# Tuning a nanobody against the potassium transporter Trk

The target is the potassium transporter Trk from Alicyclobacillus, possibly a single domain of it.

Target sequence: MIGRRSPKTIGVIGAGRFGTGAAEELLNNGHDVLLIDKYAEFLEPYASRCSTAIGDAESIEFLAEAGIKDVDAVINAIGDDETASNHVVINCKDFGLYVMAKAKDATHGKILERLGADHVVYPERDSGIRLARLLTRSAILDMVELYEGVFMMEISAGGELIGRTLDQLDLPRRFGAQVLLIIRGDKTIFSVSATDKVCEGDRIAVQGPAEALQKIARRVELENVRS

Starting nanobody, numbered sequentially along the chain: EVQLVESGGGQVETGGSLRLSCQASGSISSIDQMAWFRQRPGKEREFVATIFISGGVTTYGSSVKGRFTISRDNAKSTVYLQMNSLKPEDTAVYYCYALEGGTHSWGQGTQVTVSS

Predicted starting complex, target first:
Amino acid sequence: MIGRRSPKTIGVIGAGRFGTGAAEELLNNGHDVLLIDKYAEFLEPYASRCSTAIGDAESIEFLAEAGIKDVDAVINAIGDDETASNHVVINCKDFGLYVMAKAKDATHGKILERLGADHVVYPERDSGIRLARLLTRSAILDMVELYEGVFMMEISAGGELIGRTLDQLDLPRRFGAQVLLIIRGDKTIFSVSATDKVCEGDRIAVQGPAEALQKIARRVELENVRS
Amino acid sequence: EVQLVESGGGQVETGGSLRLSCQASGSISSIDQMAWFRQRPGKEREFVATIFISGGVTTYGSSVKGRFTISRDNAKSTVYLQMNSLKPEDTAVYYCYALEGGTHSWGQGTQVTVSS
């Protein structure tokens, strides 16, 4: 019986640095890629590794003939040509596809959202944020709004968290926040208890208001500096 | 493996027409797509037009749309570029290109010169 990750087929439209980075990651993880650009030299390095098509991605007939309508999802990686980028979103949504799109800037990102892009990314801004977090030794790994005013923060264990049980930390009383789970190596402690101890190398998920979670993060980061 | 031979280049006055031909030979049974590119003096090579061999779908670069037409004769394994309303800016070396089974093939190019 054949092992069971069915490969996905992903259309990558635009073979610049962002698009080829995405294509390489997909290929390295056993997925199929259809790579499209109007510059042949950007496609040539990938010709033996994935399907390629050359042409103007603004044409819906071209996208259909290249095979885009049969892919599982699309990455719109067109950077500088806003008109082409906008048309790709429209055309791919007309095919009923899930579309992730790279935005040139904030204004372009708003346009892509209005045109129906399912997810918009800002690679330069997002990379800048990530670099700042690394430079300042930020403990926050991720933070998302779960519901109106309720957030979940993923944080690297550090500072006062290390070596303490959840009971000793008492985050609910001190901050109005609750540990949901502890990730330790390859395993996850889903049913946390008061006696569970936070260890070096752990990641924890904490739920609460944004202000409370930021206070917890600052205390972790401050304690890391003293260590 | 796939060999491409362009012909039909030459000198023409502004407003004139030329027809380029590109004949493919060798291992041609799996050619998916053929195209024309051009390289103007001091510029990078740029996309002109492409055609899918089996479906006949075409697309064009914005600077040539409406003036140039790509077509095919599958029996002769030949692709044509009809260039109308030529401008001095169309002066370039025109290259034929084929995509065959993951292999990219280029012709040697043919010179088109459009005089004022």
């Amino acid at each position: 019986m054949i092992g069971r990750r069915s490969p996905k087929t992903i259309g990558v439209i635009g073979a610049g640095r962002f698009g080829t980075g995405a294509a390489e990651e997909l290929l390295n993880n056993g997925h199929d890629v259809l790579l499209i650009d109007k510059y042949a030299e950007f496609l040539e390095p990938y010709a033996s590794r994935c399907s390629t098509a050359i042409g103007d991605a603004e044409s819906i007939e071209f996208l259909a003939e290249a095979g885009i309508k049969d892919v599982d999802a699309v990455i719109n990686a067109i950077g500088d040509d806003e008109t082409a980028s906008n048309h790709v979103v429209i055309n791919c949504k007309d095919f009923g596809l899930y579309v992730m799109a790279k935005a040139k800037d904030a204004t372009h990102g708003k346009i892509l959202e209005r045109l129906g892009a399912d997810h918009v990314v800002y690679p330069e801004r997002d990379s800048g944020i990530r670099l700042a977090r690394l430079l300042t030794r930020s403990a926050i790994l991720d933070m998302v709004e779960l519901y109106e005013g309720v957030f979940m923060m993923e944080i690297s264990a550090g500072g006062e968290l290390i070596g303490r049980t959840l009971d000793q930390l008492d985050l609910p009383r001190r901050f109005g926040a609750q540990v949901l789970l502890i990730i330790r190596g390859d395993k996850t402690i889903f049913s946390v208890s008061a006696t569970d101890k936070v260890c070096e190398g752990d990641r924890i998920a904490v739920q609460g208001p944004a202000e409370a979670l930021q206070k917890i993060a600052r205390r972790v980061e401050l304690e890391n500096v003293r260590s | 493996e796939v060999q491409l031979v362009e012909s039909g280049g030459g000198q023409v006055e502004t407003g004139g027409s030329l027809r380029l031909s590109c004949q493919a030979s060798g291992s041609i049974s799996s050619i998916d797509q053929m195209a024309w590119f051009r390289q103007r003096p001091g510029k990078e090579r740029e996309f002109v037009a492409t055609i899918f061999i089996s479906g006949g779908v075409t697309t064009y670069g914005s600077s040539v749309k409406g003036r140039f037409t790509i077509s095919r004769d599958n029996a002769k394994s030949t692709v044509y570029l009809q260039m109308n309303s030529l401008k001095p800016e169309d002066t370039a070396v025109y290259y034929c290109y084929a995509l065959e089974g993951g292999t990219h093939s280029w012709g040697q190019g043919t010179q088109v010169t459009v005089s004022s």

Every structure and binding effect described here comes from a prediction of the complex, and none is measured.

## 1. Histidine 104 to phenylalanine

What happens when the binder's CDR3 loop is mutated from histidine 104 to phenylalanine?

Result: Predicted binding is improved, and this candidate becomes the running best. His104 lies against the target's Leu43 and Glu44, whereas Phe104 keeps only Glu44. The contacts do not explain the gain, though a less polar ring may be easier to bury.

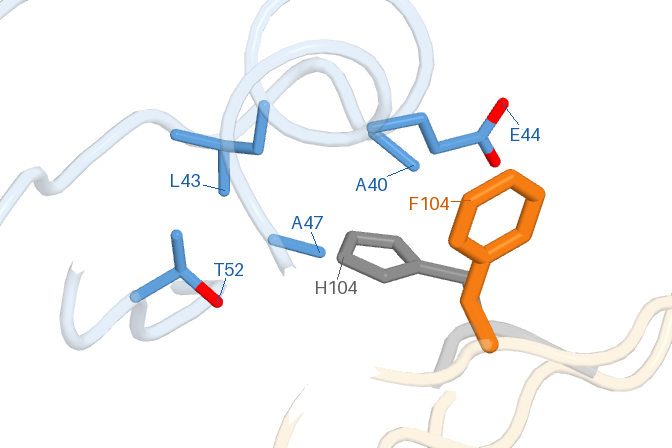
Histidine 104 to phenylalanine, with the old side chain in gray, the new one in orange and target residues including Leu43, Glu44 and Ala47 in blue. The close-ups each come from a single predicted structure, whose polar contacts are dashed; the text follows the consensus of the predictions, so the two can differ.

## 2. Alanine 35 to lysine

How does the binder respond to changing alanine 35 to lysine in CDR1?

Result: Computed binding goes down sharply. Ala35 has no steady contact with the target, and with lysine the complex cannot be modelled reliably. A long, charged side chain probably finds too little room here.

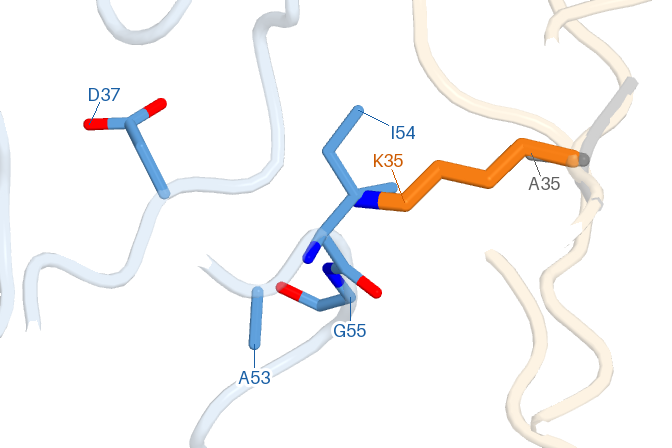
Alanine 35 to lysine, laid onto the earlier design's pose, near target Asp37, Ala53, Ile54 and Gly55.

## 3. Valine 57 to arginine

In the binder's CDR2, what comes of mutating valine 57 to arginine?

Result: The predicted loss is large. Val57 rests against the target's Glu61 and Glu65, so a positive charge might seem a natural partner, yet the candidate has no dependable binding pose. Arginine's length may outweigh any attraction.

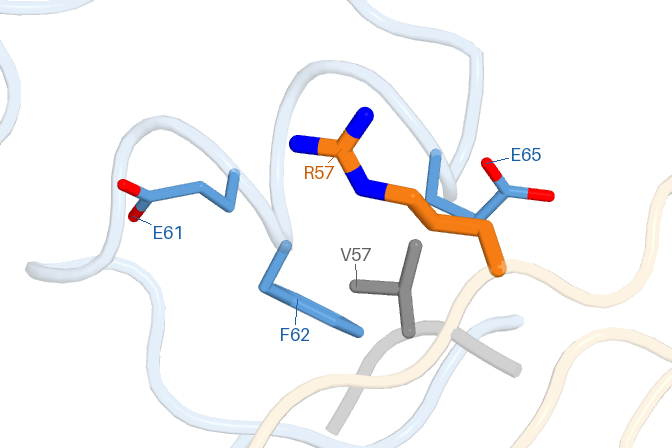
Valine 57 to arginine, beside target Glu61, Phe62 and Glu65.

## 4. Phenylalanine 52 to methionine

What does a flexible side chain do in CDR2, with phenylalanine 52 changed to methionine?

Result: Predicted binding is reduced. Phe52 covers Phe62, Glu65 and Ala66 on a target helix, and methionine loses Ala66. The binder's Ser54 and Gly55 gain hydrogen bonds to target Glu65 and its Val57 reaches Phe62, while its Thr59 leaves target Gly55. The new contacts apparently cannot replace a broad, rigid ring.

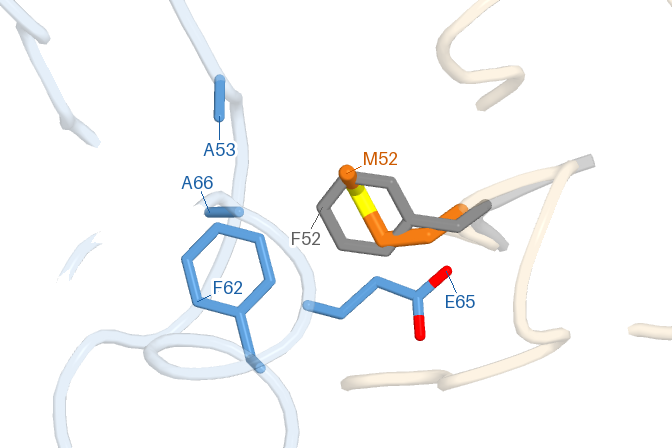
Phenylalanine 52 to methionine, with target Ala53, Phe62, Glu65 and Ala66.

## 5. Valine 57 to threonine

What follows from mutating the binder's valine 57 to threonine, a polar residue of similar shape?

Result: Computed binding goes up, and Thr57 joins Phe104 in the running best. Threonine keeps valine's contacts with target Glu61 and Glu65, and hydrogen-bonds to Glu65 through both side chain and backbone. The backbone of binder Gly55 also bonds to Glu65, while binder Thr59 trades its contact with target Gly55 for a bond to the backbone of target Asp56. A compact hydroxyl donor seems to suit this acidic patch.

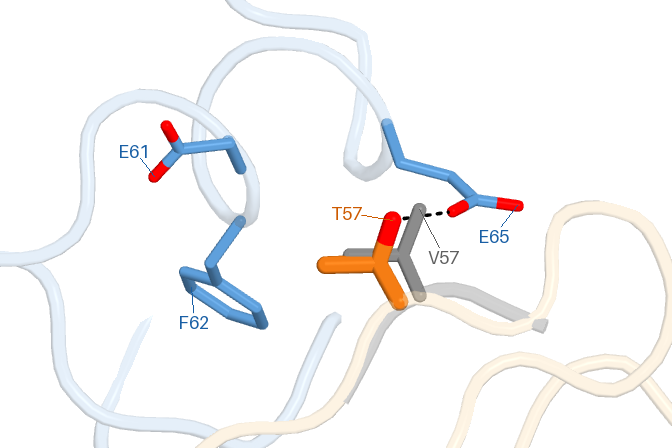
Valine 57 to threonine, beside target Glu61, Phe62 and Glu65.

## 6. Tyrosine 97 to arginine

How does changing tyrosine 97 to arginine in the binder's CDR3 play out?

Result: Predicted binding is greatly reduced. Tyr97 sits on the target's nonpolar Ala40 and Ile54, and the arginine candidate cannot be placed with confidence. Burying a charge against that surface is probably costly.

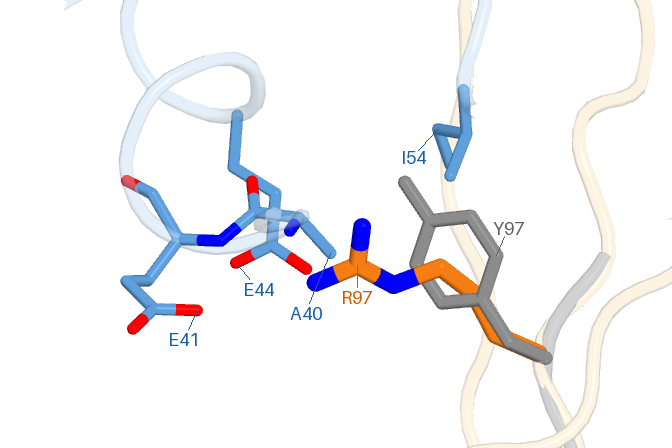
Tyrosine 97 to arginine, laid onto the earlier design's pose, near target Ala40, Glu41, Glu44 and Ile54.

## 7. Phenylalanine 52 to leucine

What if the binder's phenylalanine 52 is mutated to leucine, a branched hydrophobic residue?

Result: Computed binding goes down. Leucine still touches target Phe62, Glu65 and Ala66. The binder even adds hydrogen bonds from Ser54 and the Gly56 backbone to Glu65, and a contact from Thr57 to Phe62. These contacts leave the loss unexplained, although a flat ring may fit the helix more closely.

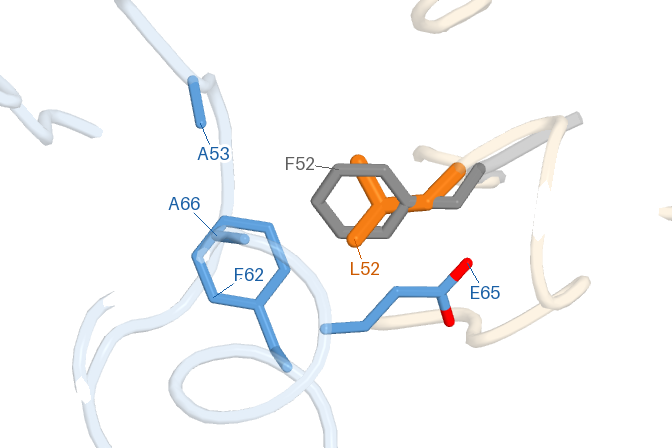
Phenylalanine 52 to leucine, with target Ala53, Phe62, Glu65 and Ala66.

## 8. Glutamate 100 to leucine

What is the effect of mutating glutamate 100 to leucine in the binder's CDR3?

Result: There is a predicted gain, and Leu100 is carried forward. Neither side chain makes steady contact with the target. Elsewhere, binder Leu99 now meets target Ala53, and binder Thr57 and Thr59 settle against target Phe62 and Asp56, respectively. The benefit looks indirect, perhaps from a shifted loop or from less negative charge near an acidic target surface.

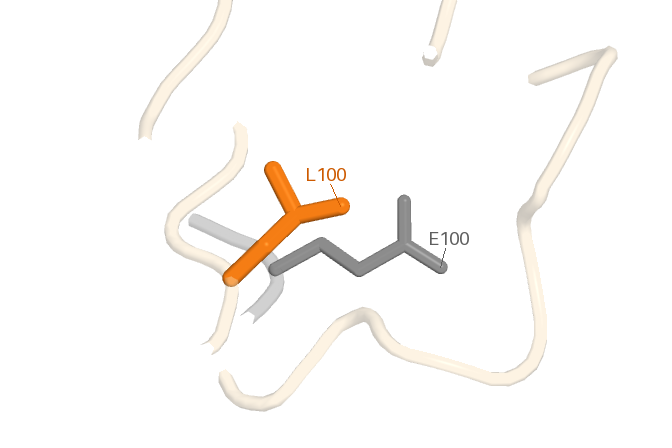
Glutamate 100 to leucine, with no target residue close enough to be drawn.

## 9. Phenylalanine 52 to tyrosine

What does an added hydroxyl do when the binder's phenylalanine 52 changes to tyrosine?

Result: Computed binding drops steeply. Where phenylalanine fits against target Phe62, Glu65 and Ala66, tyrosine yields no trustworthy pose. An aromatic ring alone seems insufficient, and the hydroxyl may lack either space or a partner.

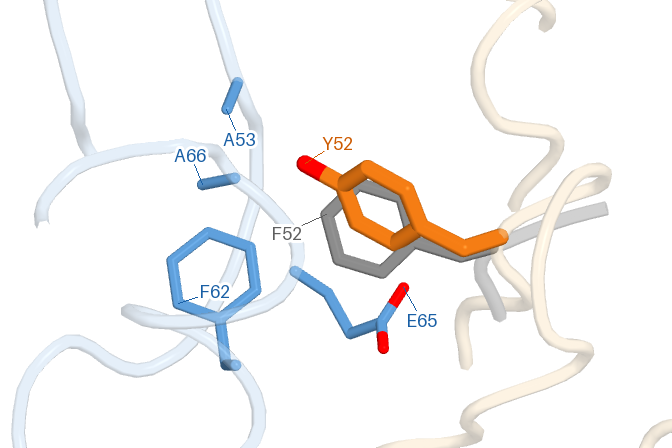
Phenylalanine 52 to tyrosine, with target Ala53, Phe62, Glu65 and Ala66.

## 10. Glycine 55 to arginine

How does the binder fare with glycine 55 mutated to arginine in CDR2?

Result: A large predicted loss follows. Arginine touches target Glu65 but gives up glycine's backbone hydrogen bond to it. Binder Thr57 also loses its backbone bond to Glu65 and its contacts with target Glu61 and Phe62. Glycine may permit a loop shape that aims these backbone groups at the glutamate.

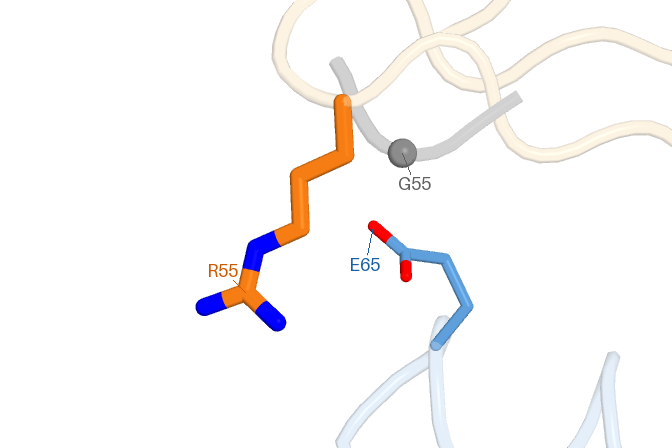
Glycine 55 to arginine, beside target Glu65.

## 11. Glutamine 33 to leucine

In the binder's CDR1, what happens on changing glutamine 33 to leucine?

Result: Predicted binding is strongly reduced. Gln33 lies against target Ile54 and hydrogen-bonds to its backbone, and with leucine the binder's placement becomes uncertain. Leucine's side chain cannot make that bond, which may help align the binder on the target strand.

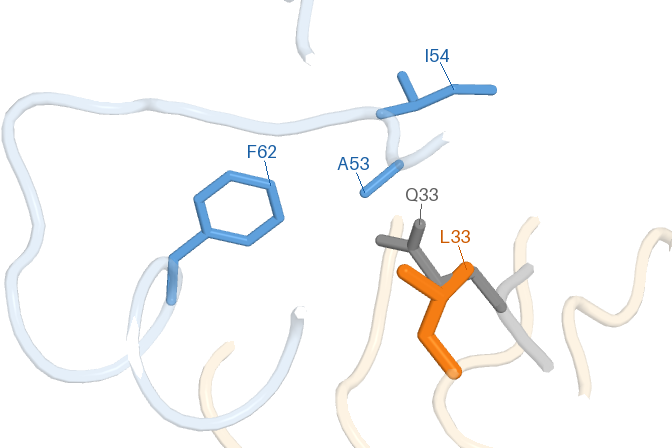
Glutamine 33 to leucine, near target Ala53, Ile54 and Phe62.

## 12. Tyrosine 97 to lysine

Where does mutating the binder's tyrosine 97 to lysine lead?

Result: Computed binding falls far below the running best. No reliable complex emerges once the ring covering target Ala40 and Ile54 is replaced. As with arginine, a flexible, charged chain appears to be a poor match for this nonpolar patch.

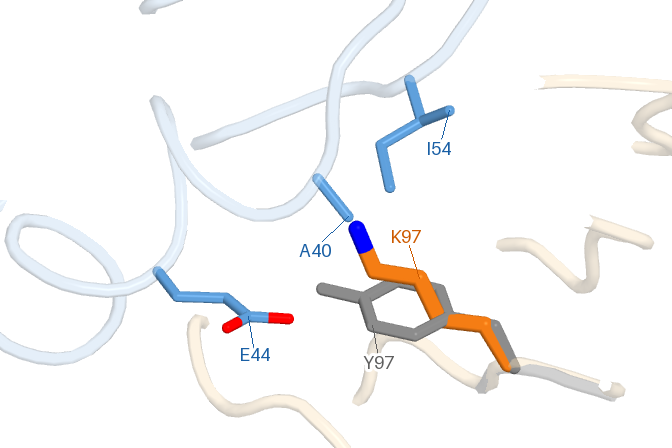
Tyrosine 97 to lysine, laid onto the earlier design's pose, near target Ala40, Glu44 and Ile54.

## 13. Phenylalanine 52 to leucine, alongside Leu100

Now that the binder carries Leu100, what does phenylalanine 52 to leucine do?

Result: Predicted binding is again reduced. Leucine retains target Phe62, Glu65 and Ala66, and binder Ser54 and Gly56 again gain hydrogen bonds to Glu65. A loss in both backgrounds suggests that the preference for phenylalanine is local to this site.

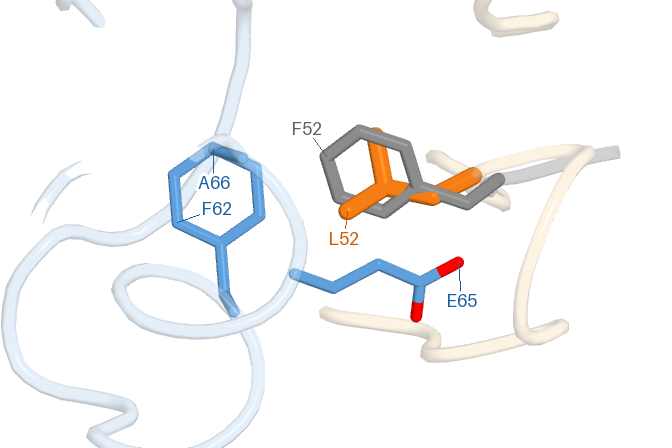
Phenylalanine 52 to leucine, with target Phe62, Glu65 and Ala66.

## 14. Threonine 59 to glutamate

What comes of changing threonine 59 to glutamate in the binder's CDR2?

Result: The candidate shows a large predicted loss. Thr59 touches target Asp56 and Phe62 and hydrogen-bonds to the Asp56 backbone. Glutamate stays against Asp56 but bonds to target Ser59 instead, and both it and binder Thr57 lose Phe62. Repulsion from Asp56 probably adds to the cost.

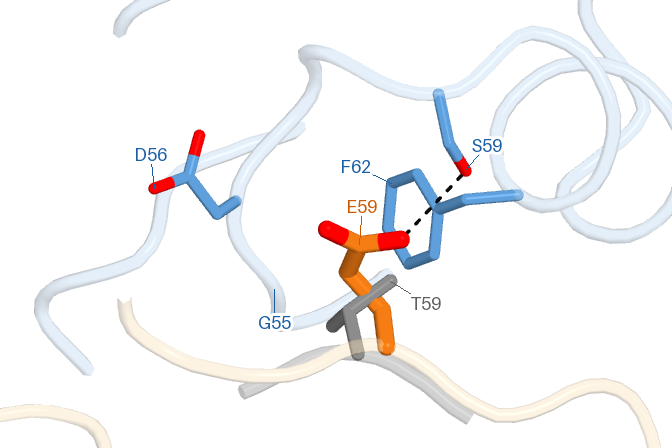
Threonine 59 to glutamate, near target Gly55, Asp56, Ser59 and Phe62.

## 15. Threonine 59 to serine

What does removing a methyl group do, taking the binder's threonine 59 to serine?

Result: Predicted binding is essentially unchanged, and the running best keeps threonine. Serine preserves the bond to the target's Asp56 backbone and the contact with Phe62, though it no longer nestles against Asp56 and binder Thr57 slips off Phe62. The hydroxyl seems to matter more than the methyl.

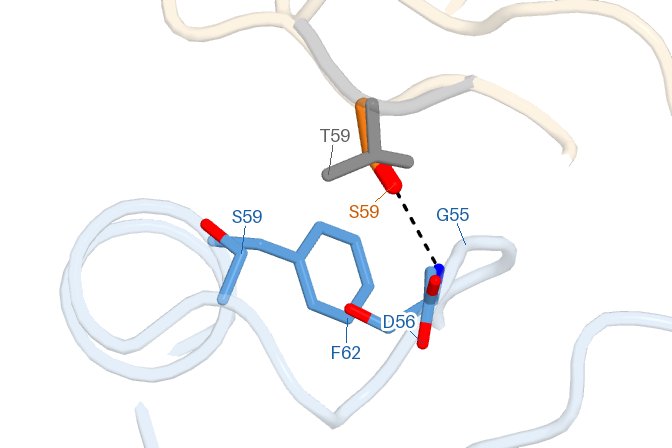
Threonine 59 to serine, near target Gly55, Asp56, Ser59 and Phe62.

## What this target wants from a binder

The overall best is candidate 8, which combines histidine 104 to phenylalanine, valine 57 to threonine and glutamate 100 to leucine. Its predicted binding is greatly improved over the start, and its interface is modelled with confidence.

Final sequence: EVQLVESGGGQVETGGSLRLSCQASGSISSIDQMAWFRQRPGKEREFVATIFISGGTTTYGSSVKGRFTISRDNAKSTVYLQMNSLKPEDTAVYYCYALLGGTFSWGQGTQVTVSS

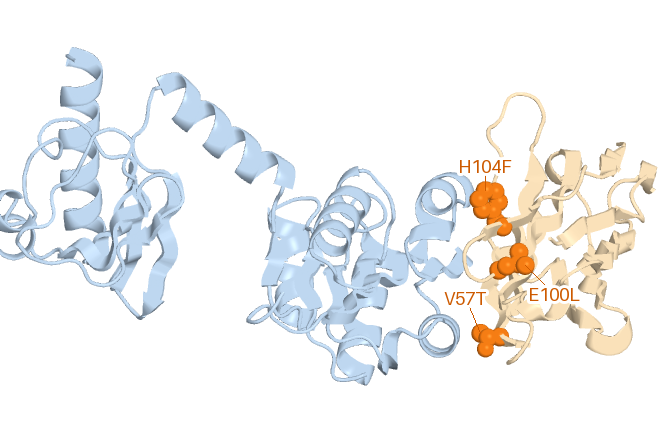
The whole final complex, with the target in pale blue, the binder in pale orange and the side chains that differ from the start as orange spheres.

At the target helix bearing Glu61, Phe62, Glu65 and Ala66, the predictions favor phenylalanine at binder position 52 over methionine, leucine and especially tyrosine. They also favor glycine at 55 and threonine at 57, both hydrogen-bonded to Glu65. The target backbone at Ile54 and Asp56 is best met by the binder's Gln33 and a small hydroxyl residue at 59, respectively.

Around target Ala40 and Ile54, the modelled interface is aromatic. It uses the binder's Tyr97 along with framework residues Phe37, Phe47 and Trp106, which no candidate alters. Nearby, the predictions prefer phenylalanine at binder position 104, which ends up against target Glu44 and Ala47, and leucine over glutamate at 100.

The predictions argue against long, charged side chains at binder positions 35, 55, 57, 59 and 97. Even beside the target's acidic residues, they favor close fit and well-placed neutral hydrogen-bond donors over added positive charge.